# Editing a nanobody against ribosomal protein mL53

The target was mL53, a protein of the large subunit of the mitochondrial ribosome, from a fungus of the order Onygenales. The sequence used may cover only one domain.

Target sequence: MSIPLHTITSLRTTFSPFSPFSKSCRLFISLLQNPSTANPASPTHINIDITQLPRGSKQLPEMTVGFKGGKELRLEVGRLRMGFKDVVEEVGRIGRLLAKEESLKGDGQRGNTGSS

The site combined the target's N-terminal strand with a helical surface, where hydrophobic side chains lay between lysines and an arginine. The binder was a nanobody, with each chain numbered sequentially as shown.

Starting nanobody: QVQLQESGGGLVQAGGSLRLSCAASGSTSSPDIMGWYRQAPGKQRELVAAIARNGDPDYANSVKGRFTISRDNAANTVYLQMNSLKPEDTAVYYCNVFLLTEADEIVEYWGQGTQVTVSS

Predicted complex (target, then binder):
Amino acid sequence: MSIPLHTITSLRTTFSPFSPFSKSCRLFISLLQNPSTANPASPTHINIDITQLPRGSKQLPEMTVGFKGGKELRLEVGRLRMGFKDVVEEVGRIGRLLAKEESLKGDGQRGNTGSS
Amino acid sequence: QVQLQESGGGLVQAGGSLRLSCAASGSTSSPDIMGWYRQAPGKQRELVAAIARNGDPDYANSVKGRFTISRDNAANTVYLQMNSLKPEDTAVYYCNVFLLTEADEIVEYWGQGTQVTVSS
Repeated sequence: MSIPLHTITSLRTTFSPFSPFSKSCRLFISLLQNPSTANPASPTHINIDITQLPRGSKQLPEMTVGFKGGKELRLEVGRLRMGFKDVVEEVGRIGRLLAKEESLKGDGQRGNTGSS
Repeated sequence: QVQLQESGGGLVQAGGSLRLSCAASGSTSSPDIMGWYRQAPGKQRELVAAIARNGDPDYANSVKGRFTISRDNAANTVYLQMNSLKPEDTAVYYCNVFLLTEADEIVEYWGQGTQVTVSS
């Protein structure tokens, strides 16, 4: 299981800290908050927007992960009853796909000629 | 290169206590998330507890109030203090970490597991 950080550009998440599945959101935020992602000058910088809802809110936890190239993944964490591992697996799947596409595109660029 | 060294499992009578430890080595950075999962015979592996780098914990409902997860970031070690053990806690307990590699990937690592057996 892996998440290539350079494929992620943003995280927007909305939850009440008292909602049952809010811990999946909080652990995922913590996973993305490290010295490499916090530095705006870093190629792995991730812009994180957190909206915490009041205790009485009926809105279920959700998040939107933005990827390099503009793709977004919306996860309805509360509605779908997603645990932390479910979130990591889905985000990682997309990240790895995009990292593979980026690698193949770099190898296949027209400026990369192997003809003699 | 990353190695997880687990210890502390064993046989204990109901009502007793055990303390599990897992040290992560082979990395220069502290793991992002550290935790414990368990698998009893015939059941799926389930989360027991996880703890973020800042100490924020998450517990399965079945262990709240009885188990305490903690970590030592300087030693890259996670602990699980298990009190008031019940026969239903009998399982193989697996250390689990998420760690940032030099390739800027968050990678999940698992320990080999340690048996915890609680006799009635």

No design here was made or tested, and all structures and binding effects are predictions.

At the start, the binder's CDR3 loop formed backbone hydrogen bonds with target Met1, Ile3 and Leu5. CDR1 and CDR3 covered target Leu31 and Phe84, while CDR2 faced target Lys23 and Arg26. Each step edited the best design so far, called the reference, and was compared with it.

1. Asp32Tyr changed a CDR1 residue that rested against target Leu31. Predicted affinity fell sharply, and the edit was dropped. The tyrosine kept that contact and added a hydrogen bond to target Asn34, while binder Asp58 lost touch with target Leu27. A bulky ring may fit poorly here, but the contacts did not explain so large a loss.

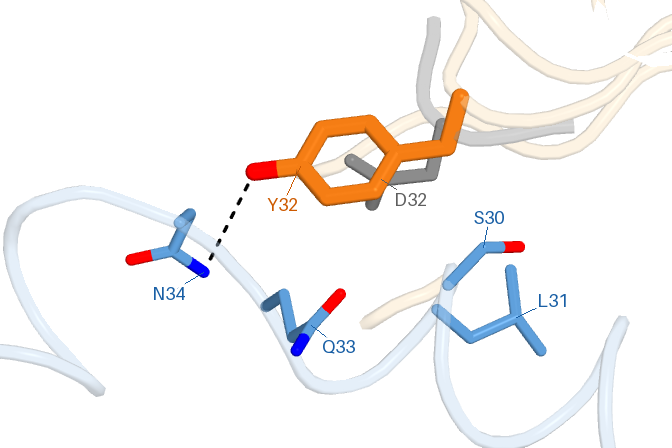
Asp32Tyr beside target Leu31 and Asn34, with the old side chain in gray, the new one in orange and target residues in blue. Each close-up shows one of several predicted models, with close polar atoms joined by dashes; only those that persist from model to model count as bonds in the text.

2. In CDR3, Asp104Tyr replaced a residue that touched target Thr44 and made a backbone hydrogen bond with target Leu5. The edit was predicted to be tolerated, and the reference stayed. Tyrosine preserved both interactions and also reached target Ser36, apparently to little benefit.

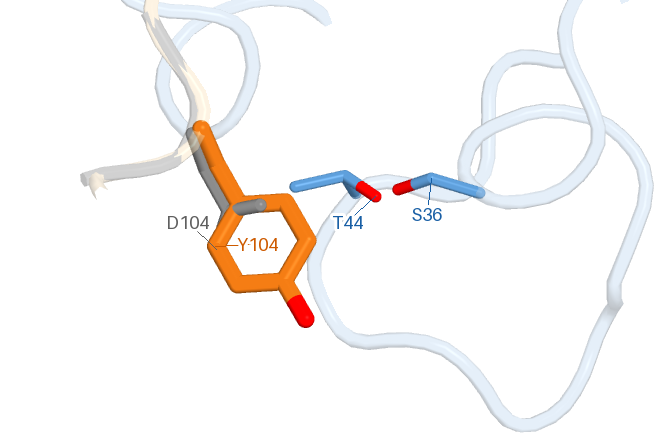
Asp104Tyr with target Ser36 and Thr44.

3. Asp104Gly removed the same side chain from beside target Thr44. Predicted affinity was about level, so the edit was not kept. Glycine lost that contact but retained the bond to target Leu5, suggesting that this position worked mainly through its backbone.

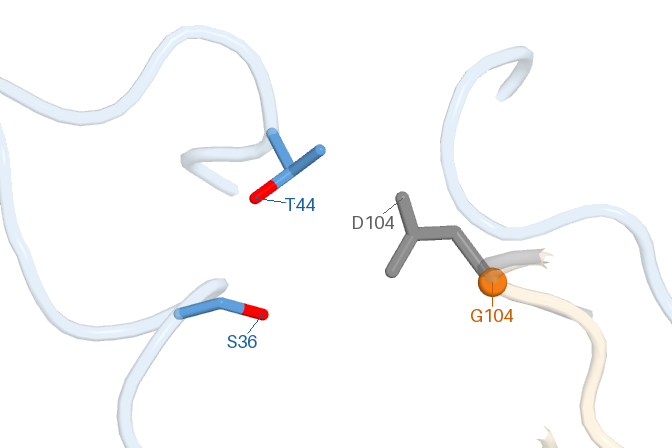
Asp104Gly with target Ser36 and Thr44.

4. Pro57Thr altered a CDR2 residue that only grazed target Lys23. Predicted affinity rose, and this design became the reference. Threonine made equally little contact, while elsewhere binder Glu108 settled against target Lys85 and binder Asp58 left target Leu27. Replacing the rigid proline may have let the loop sit more comfortably.

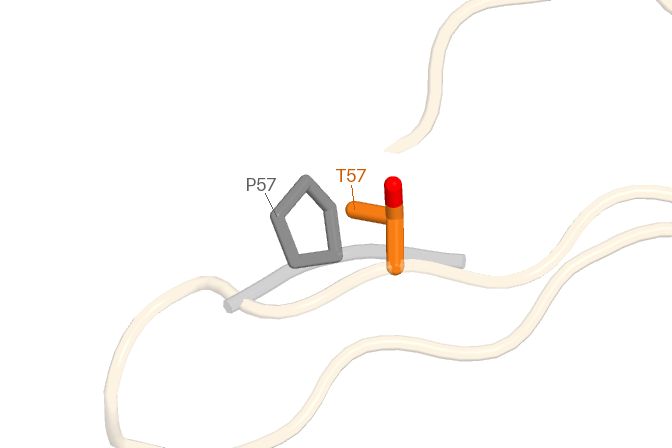
Pro57Thr, with no target residue near enough to draw.

5. Phe98Asn + Glu102Pro + Ile106Thr all lay in CDR3. Phe98 had covered target Leu31, Phe84 and Val88, Ile106 had met target Leu5 and Leu31, and Glu102 had no steady partner. The set was predicted to be very damaging and was discarded. No reliable binding arrangement emerged. Making hydrophobic contact residues polar was a plausible cause, though proline could also have distorted the loop.

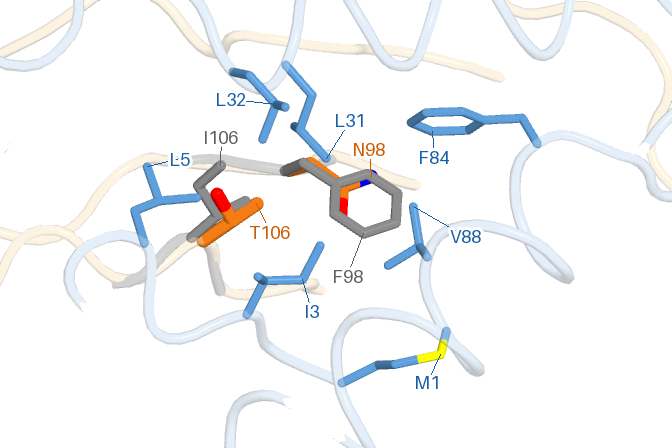
Ile106Thr and Phe98Asn among target Leu5, Leu31, Phe84 and Val88.

6. Next came Asp56Tyr + Leu100His + Glu108Tyr. In CDR2, Asp56 had brushed target Arg26 and Leu27. In CDR3, Leu100 had touched target Leu5, and Glu108 had formed a salt bridge with target Lys85. Predicted affinity was much lower, and the reference stood. Tyr56 lay against target Lys23, Arg26 and Leu27, and His100 reached target Asn34, but the salt bridge was gone. Removing acids from beside basic target residues probably contributed.

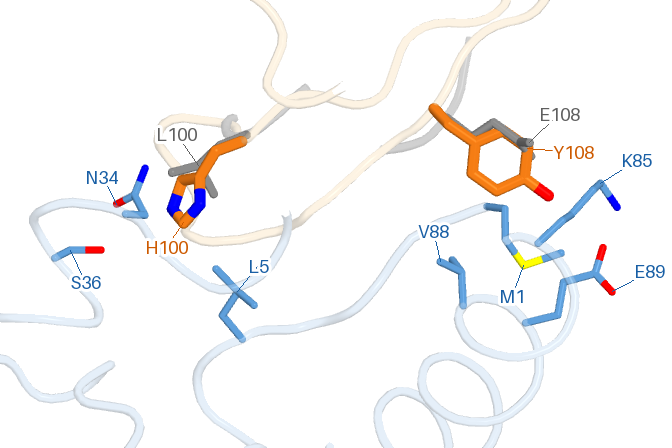
Glu108Tyr and Leu100His with target Met1, Leu5, Asn34 and Lys85.

7. Thr57Ser + Glu102Gly + Ile106Ser shortened two side chains with little or no target contact, along with the isoleucine on target Leu5 and Leu31. Predicted affinity hardly moved, and none was kept. Ser106 lost target Leu31 but still touched Leu5 and held its backbone bond to Ile3. Although some contacts elsewhere also disappeared, the strand pairing may have been enough to hold the loop.

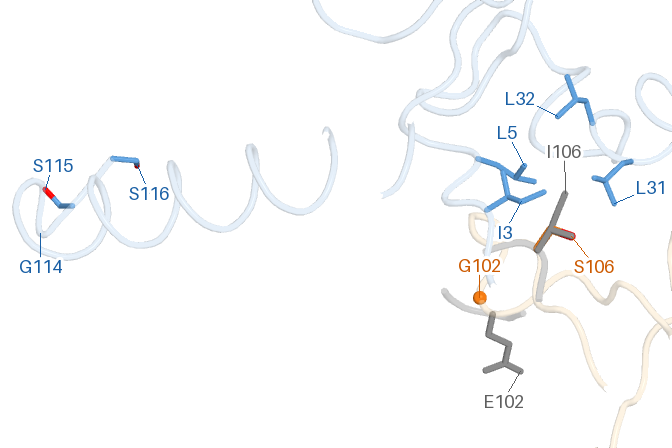
Ile106Ser and Glu102Gly, with target residues including Ile3, Leu5 and Leu31.

8. Phe98Tyr added a hydroxyl to the ring lying on target Leu31, Phe84 and Val88. It was predicted to be tolerated, without displacing the reference. Tyrosine covered the same residues, consistent with the aromatic ring being the useful part.

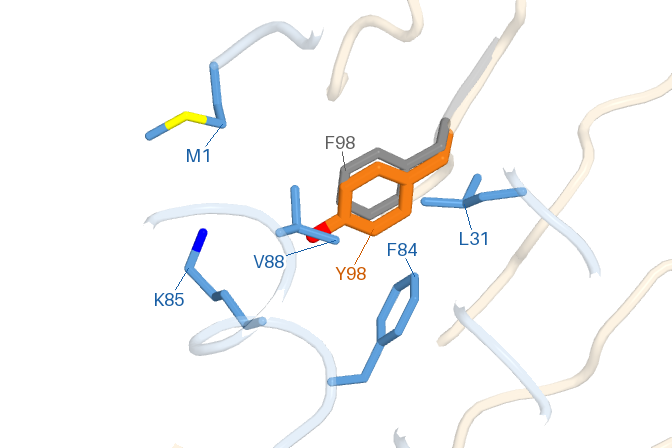
Phe98Tyr against target Leu31, Phe84 and Val88.

9. Phe98Leu + Asp104Glu + Glu108Tyr changed that ring, the acid beside target Thr44 and the acid paired with target Lys85. Predicted affinity fell steeply, and the set was dropped. The binder could not be placed with confidence. Since position 104 had accepted very different residues, losing the ring, the salt bridge or both seemed the likelier cause.

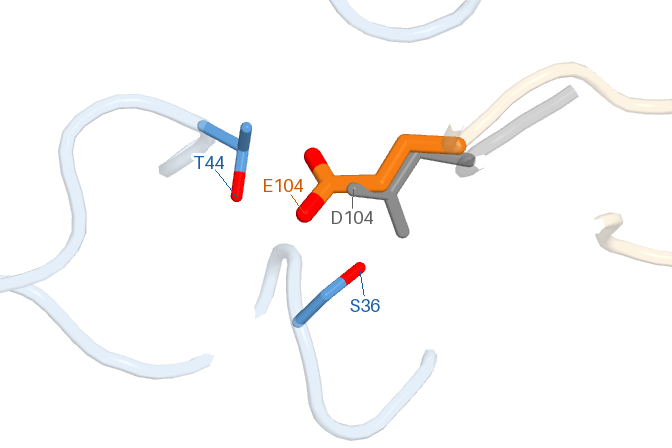
Asp104Glu with target Ser36 and Thr44.

10. Asp58Glu lengthened a CDR2 side chain that sat against target Lys23. This was predicted to be strongly damaging, so aspartate stayed. Glutamate contacted target Leu27 instead of the lysine. With the charge unchanged, the extra methylene probably put the acid in a less suitable place.

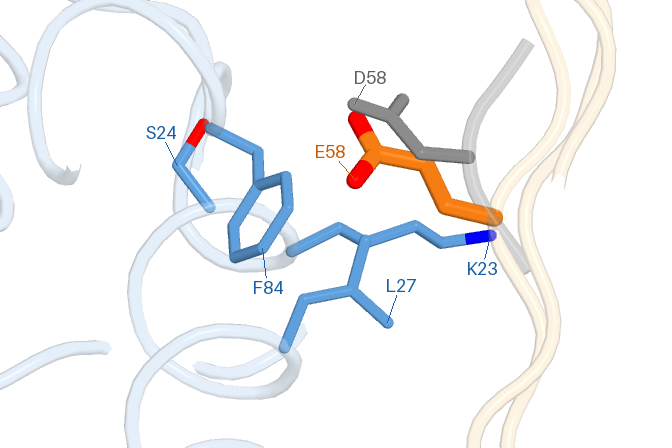
Asp58Glu near target Lys23 and Leu27.

11. Thr57Leu + Phe98His + Glu105Asp edited the threonine skirting target Lys23, the ring on the hydrophobic patch and a CDR3 residue resting on target Pro4. Predicted affinity was lower, and the reference held. His98 kept target Leu31 and Phe84 but lost Val88, while Asp105 and Leu57 only skimmed the target. Thinner coverage of these nonpolar surfaces could account for the decline.

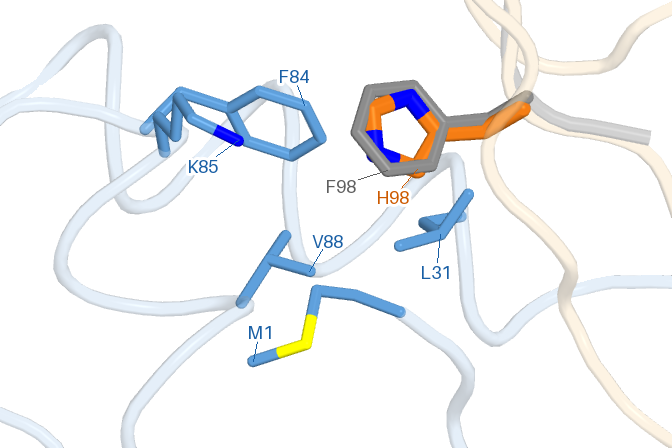
Phe98His with target Leu31, Phe84 and Val88.

12. Thr57Asn + Leu100Lys + Glu108Lys replaced the residues facing target Lys23, Leu5 and Lys85, respectively. A large fall in predicted affinity ruled the set out. Asn57 remained peripheral, and Lys100 kept target Leu5 and added Asn34. Lys108 retained its backbone bond to target Met1 but lost the salt bridge. That charge reversal was a likely contributor, though it was not tried alone.

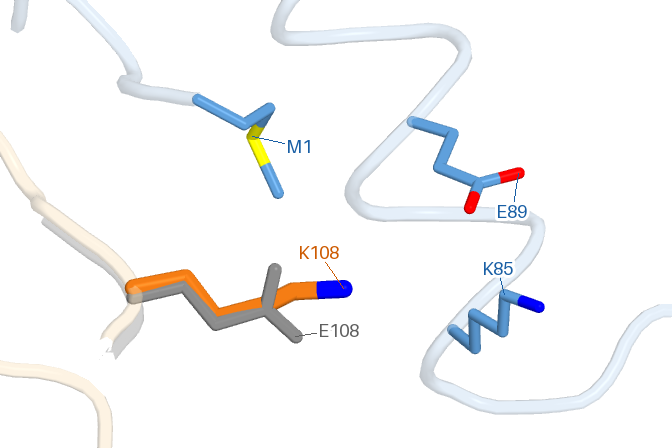
Glu108Lys with target Met1, Lys85 and Glu89.

13. Ile33Glu put an acid in CDR1 where isoleucine had contacted target Leu31 and Phe84. Predicted affinity was far lower, and isoleucine was retained. The variant had no dependable modelled pose, probably because burying a charge against hydrophobic residues is costly.

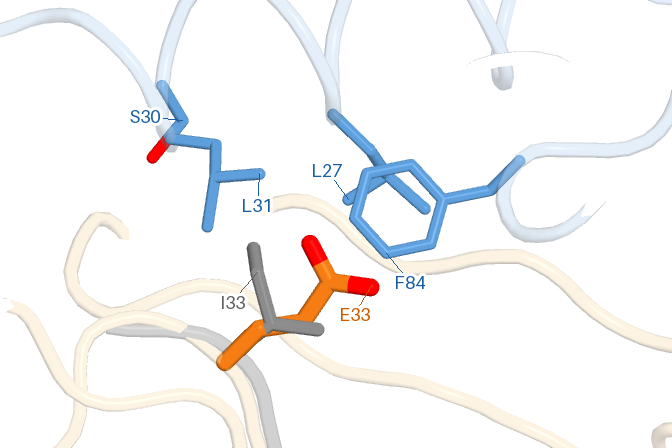
Ile33Glu laid onto the earlier design's pose, near target Leu27, Leu31 and Phe84.

14. In Asp32Leu + Ile33Val + Asp104Gly, both old CDR1 residues had touched target Leu31, with Ile33 also meeting target Phe84, and Asp104 had touched target Thr44. The combination was predicted to be advantageous and became the reference, carrying Thr57 along. Binder Leu32 and Val33 kept their predecessors' contacts, and Gly104 kept only its backbone bond. Glycine alone had been neutral, so the gain plausibly came from CDR1, perhaps from a better hydrophobic match to target Leu31.

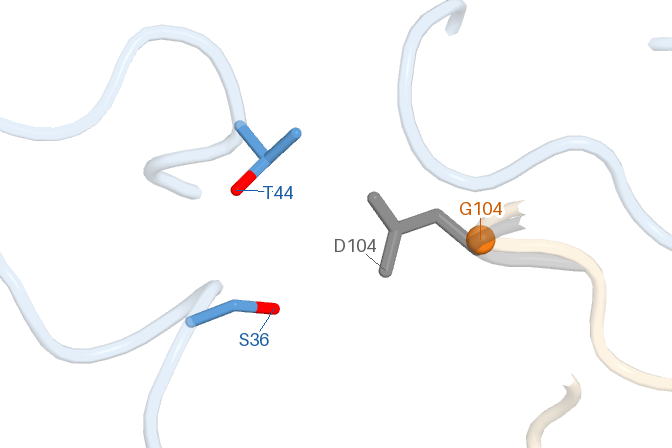
Asp104Gly beside target Ser36 and Thr44.

15. Val33Met + Gly104Tyr + Val107Thr changed the valine on target Leu31 and Phe84, the glycine bonded to target Leu5 and a CDR3 valine grazing target Met1 and Ser2. Predicted affinity fell heavily, and the edits were discarded. Met33 additionally reached target Leu27 and Ser30, Tyr104 met target Thr44, and Thr107 stayed marginal. As Tyr104 had been tolerated earlier, crowding by methionine or a subtler effect of Thr107 seemed more likely.

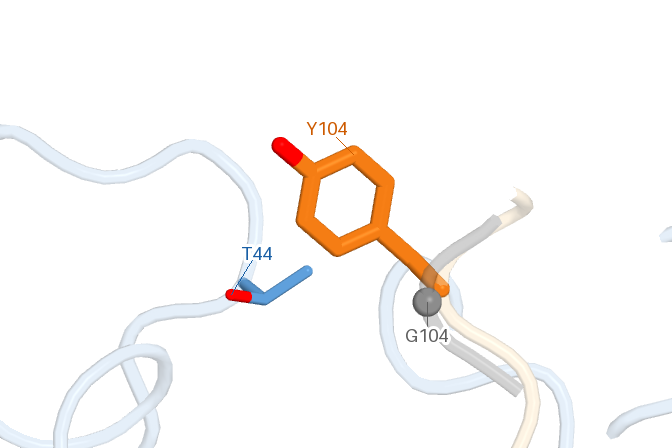
Gly104Tyr with target Thr44.

16. Leu99Gln altered a CDR3 residue with no lasting target contact. Predicted affinity was essentially unchanged, as was the reference. Glutamine found no partner either, which probably explained the indifference, although binder Leu100 slipped away from target Leu5.

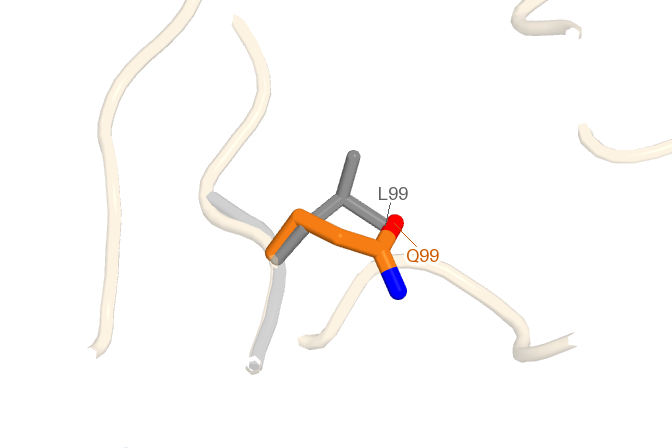
Leu99Gln, with no target residue close enough to show.

17. Gly104Asn restored a side chain where glycine had offered only a backbone bond to target Leu5. The edit was predicted to be tolerated but was not adopted. Asparagine kept the bond and leaned on target Leu5 and Thr44. Extra contact here again seemed to count for little.

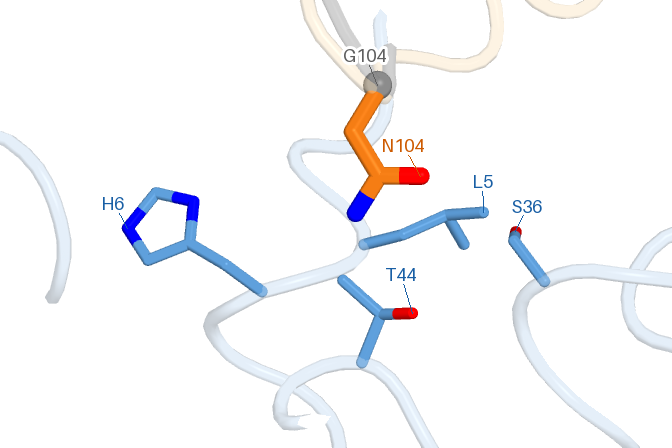
Gly104Asn with target Leu5, His6, Ser36 and Thr44.

18. Asp56Phe + Thr57Tyr + Ile106Phe introduced aromatic rings. In this reference, Asp56 formed a salt bridge with target Arg26, Thr57 made a backbone hydrogen bond to target Lys23, and Ile106 lay on target Leu5 and Leu31. Predicted affinity was much lower, and the set was rejected. Both polar CDR2 interactions vanished, while Phe106 spread onto target Ile3 and Leu32. Those losses, crowding by the rings or both may have been responsible.

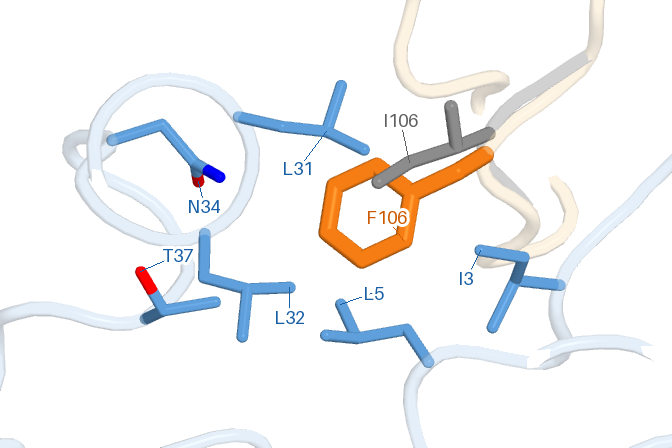
Ile106Phe among target Ile3, Leu5, Leu31 and Leu32.

19. Leu32Lys + Leu100Ile + Gly104Glu replaced the leucine on target Leu31, the leucine on target Leu5 and Asn34, and the backbone-bonded glycine. Predicted affinity stayed about the same, and the reference remained. Lys32 added hydrogen bonds to target Asn34 and the Gln33 backbone, Glu104 bonded to target Ser36, and Ile100 kept the old contacts. Binder Val33 lost target Leu31 and binder Phe98 lost target Lys85, so gains and losses may have cancelled.

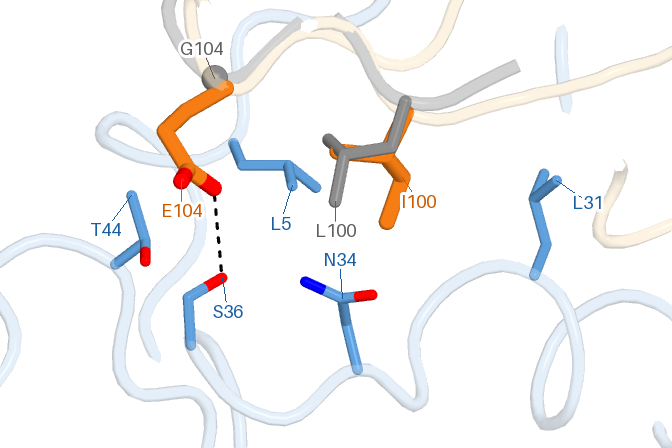
Gly104Glu and Leu100Ile with target Leu5, Asn34, Ser36 and Thr44.

The best design was the reference from step 14, carrying Asp32Leu + Ile33Val + Pro57Thr + Asp104Gly. Its predicted affinity was far higher than that of the start, and its interface was modelled with confidence.

Final nanobody: QVQLQESGGGLVQAGGSLRLSCAASGSTSSPLVMGWYRQAPGKQRELVAAIARNGDTDYANSVKGRFTISRDNAANTVYLQMNSLKPEDTAVYYCNVFLLTEAGEIVEYWGQGTQVTVSS

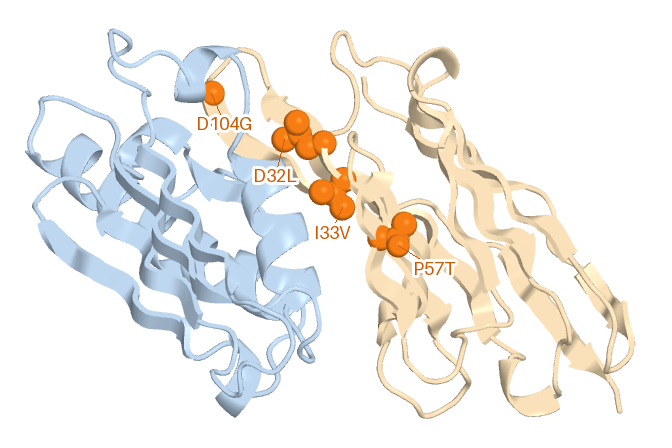
The final complex, with the target in pale blue, the binder in pale orange and side chains that differ from the start as orange spheres.

Against this target, the predictions favored well-fitted hydrophobic cover for Leu31, Phe84 and Val88. On the binder, that meant valine or isoleucine at 33 and phenylalanine or tyrosine at 98, with leucine at 32 in the best design. They also favored backbone pairing of binder positions 104, 106 and 108 with the target's N-terminus. The side chain at 104 could vary widely.

Around this core, the predictions favored binder Asp56, Asp58 and Glu108 facing target Arg26, Lys23 and Lys85, respectively, and threonine over proline at 57. Single edits argued against tyrosine at 32 and glutamate at 33 or 58. Combined edits argued, less directly, against enlarging 33 or 106, putting small or polar residues at 98, and removing the acids at 56 and 108. Added contacts alone were a poor guide to predicted affinity.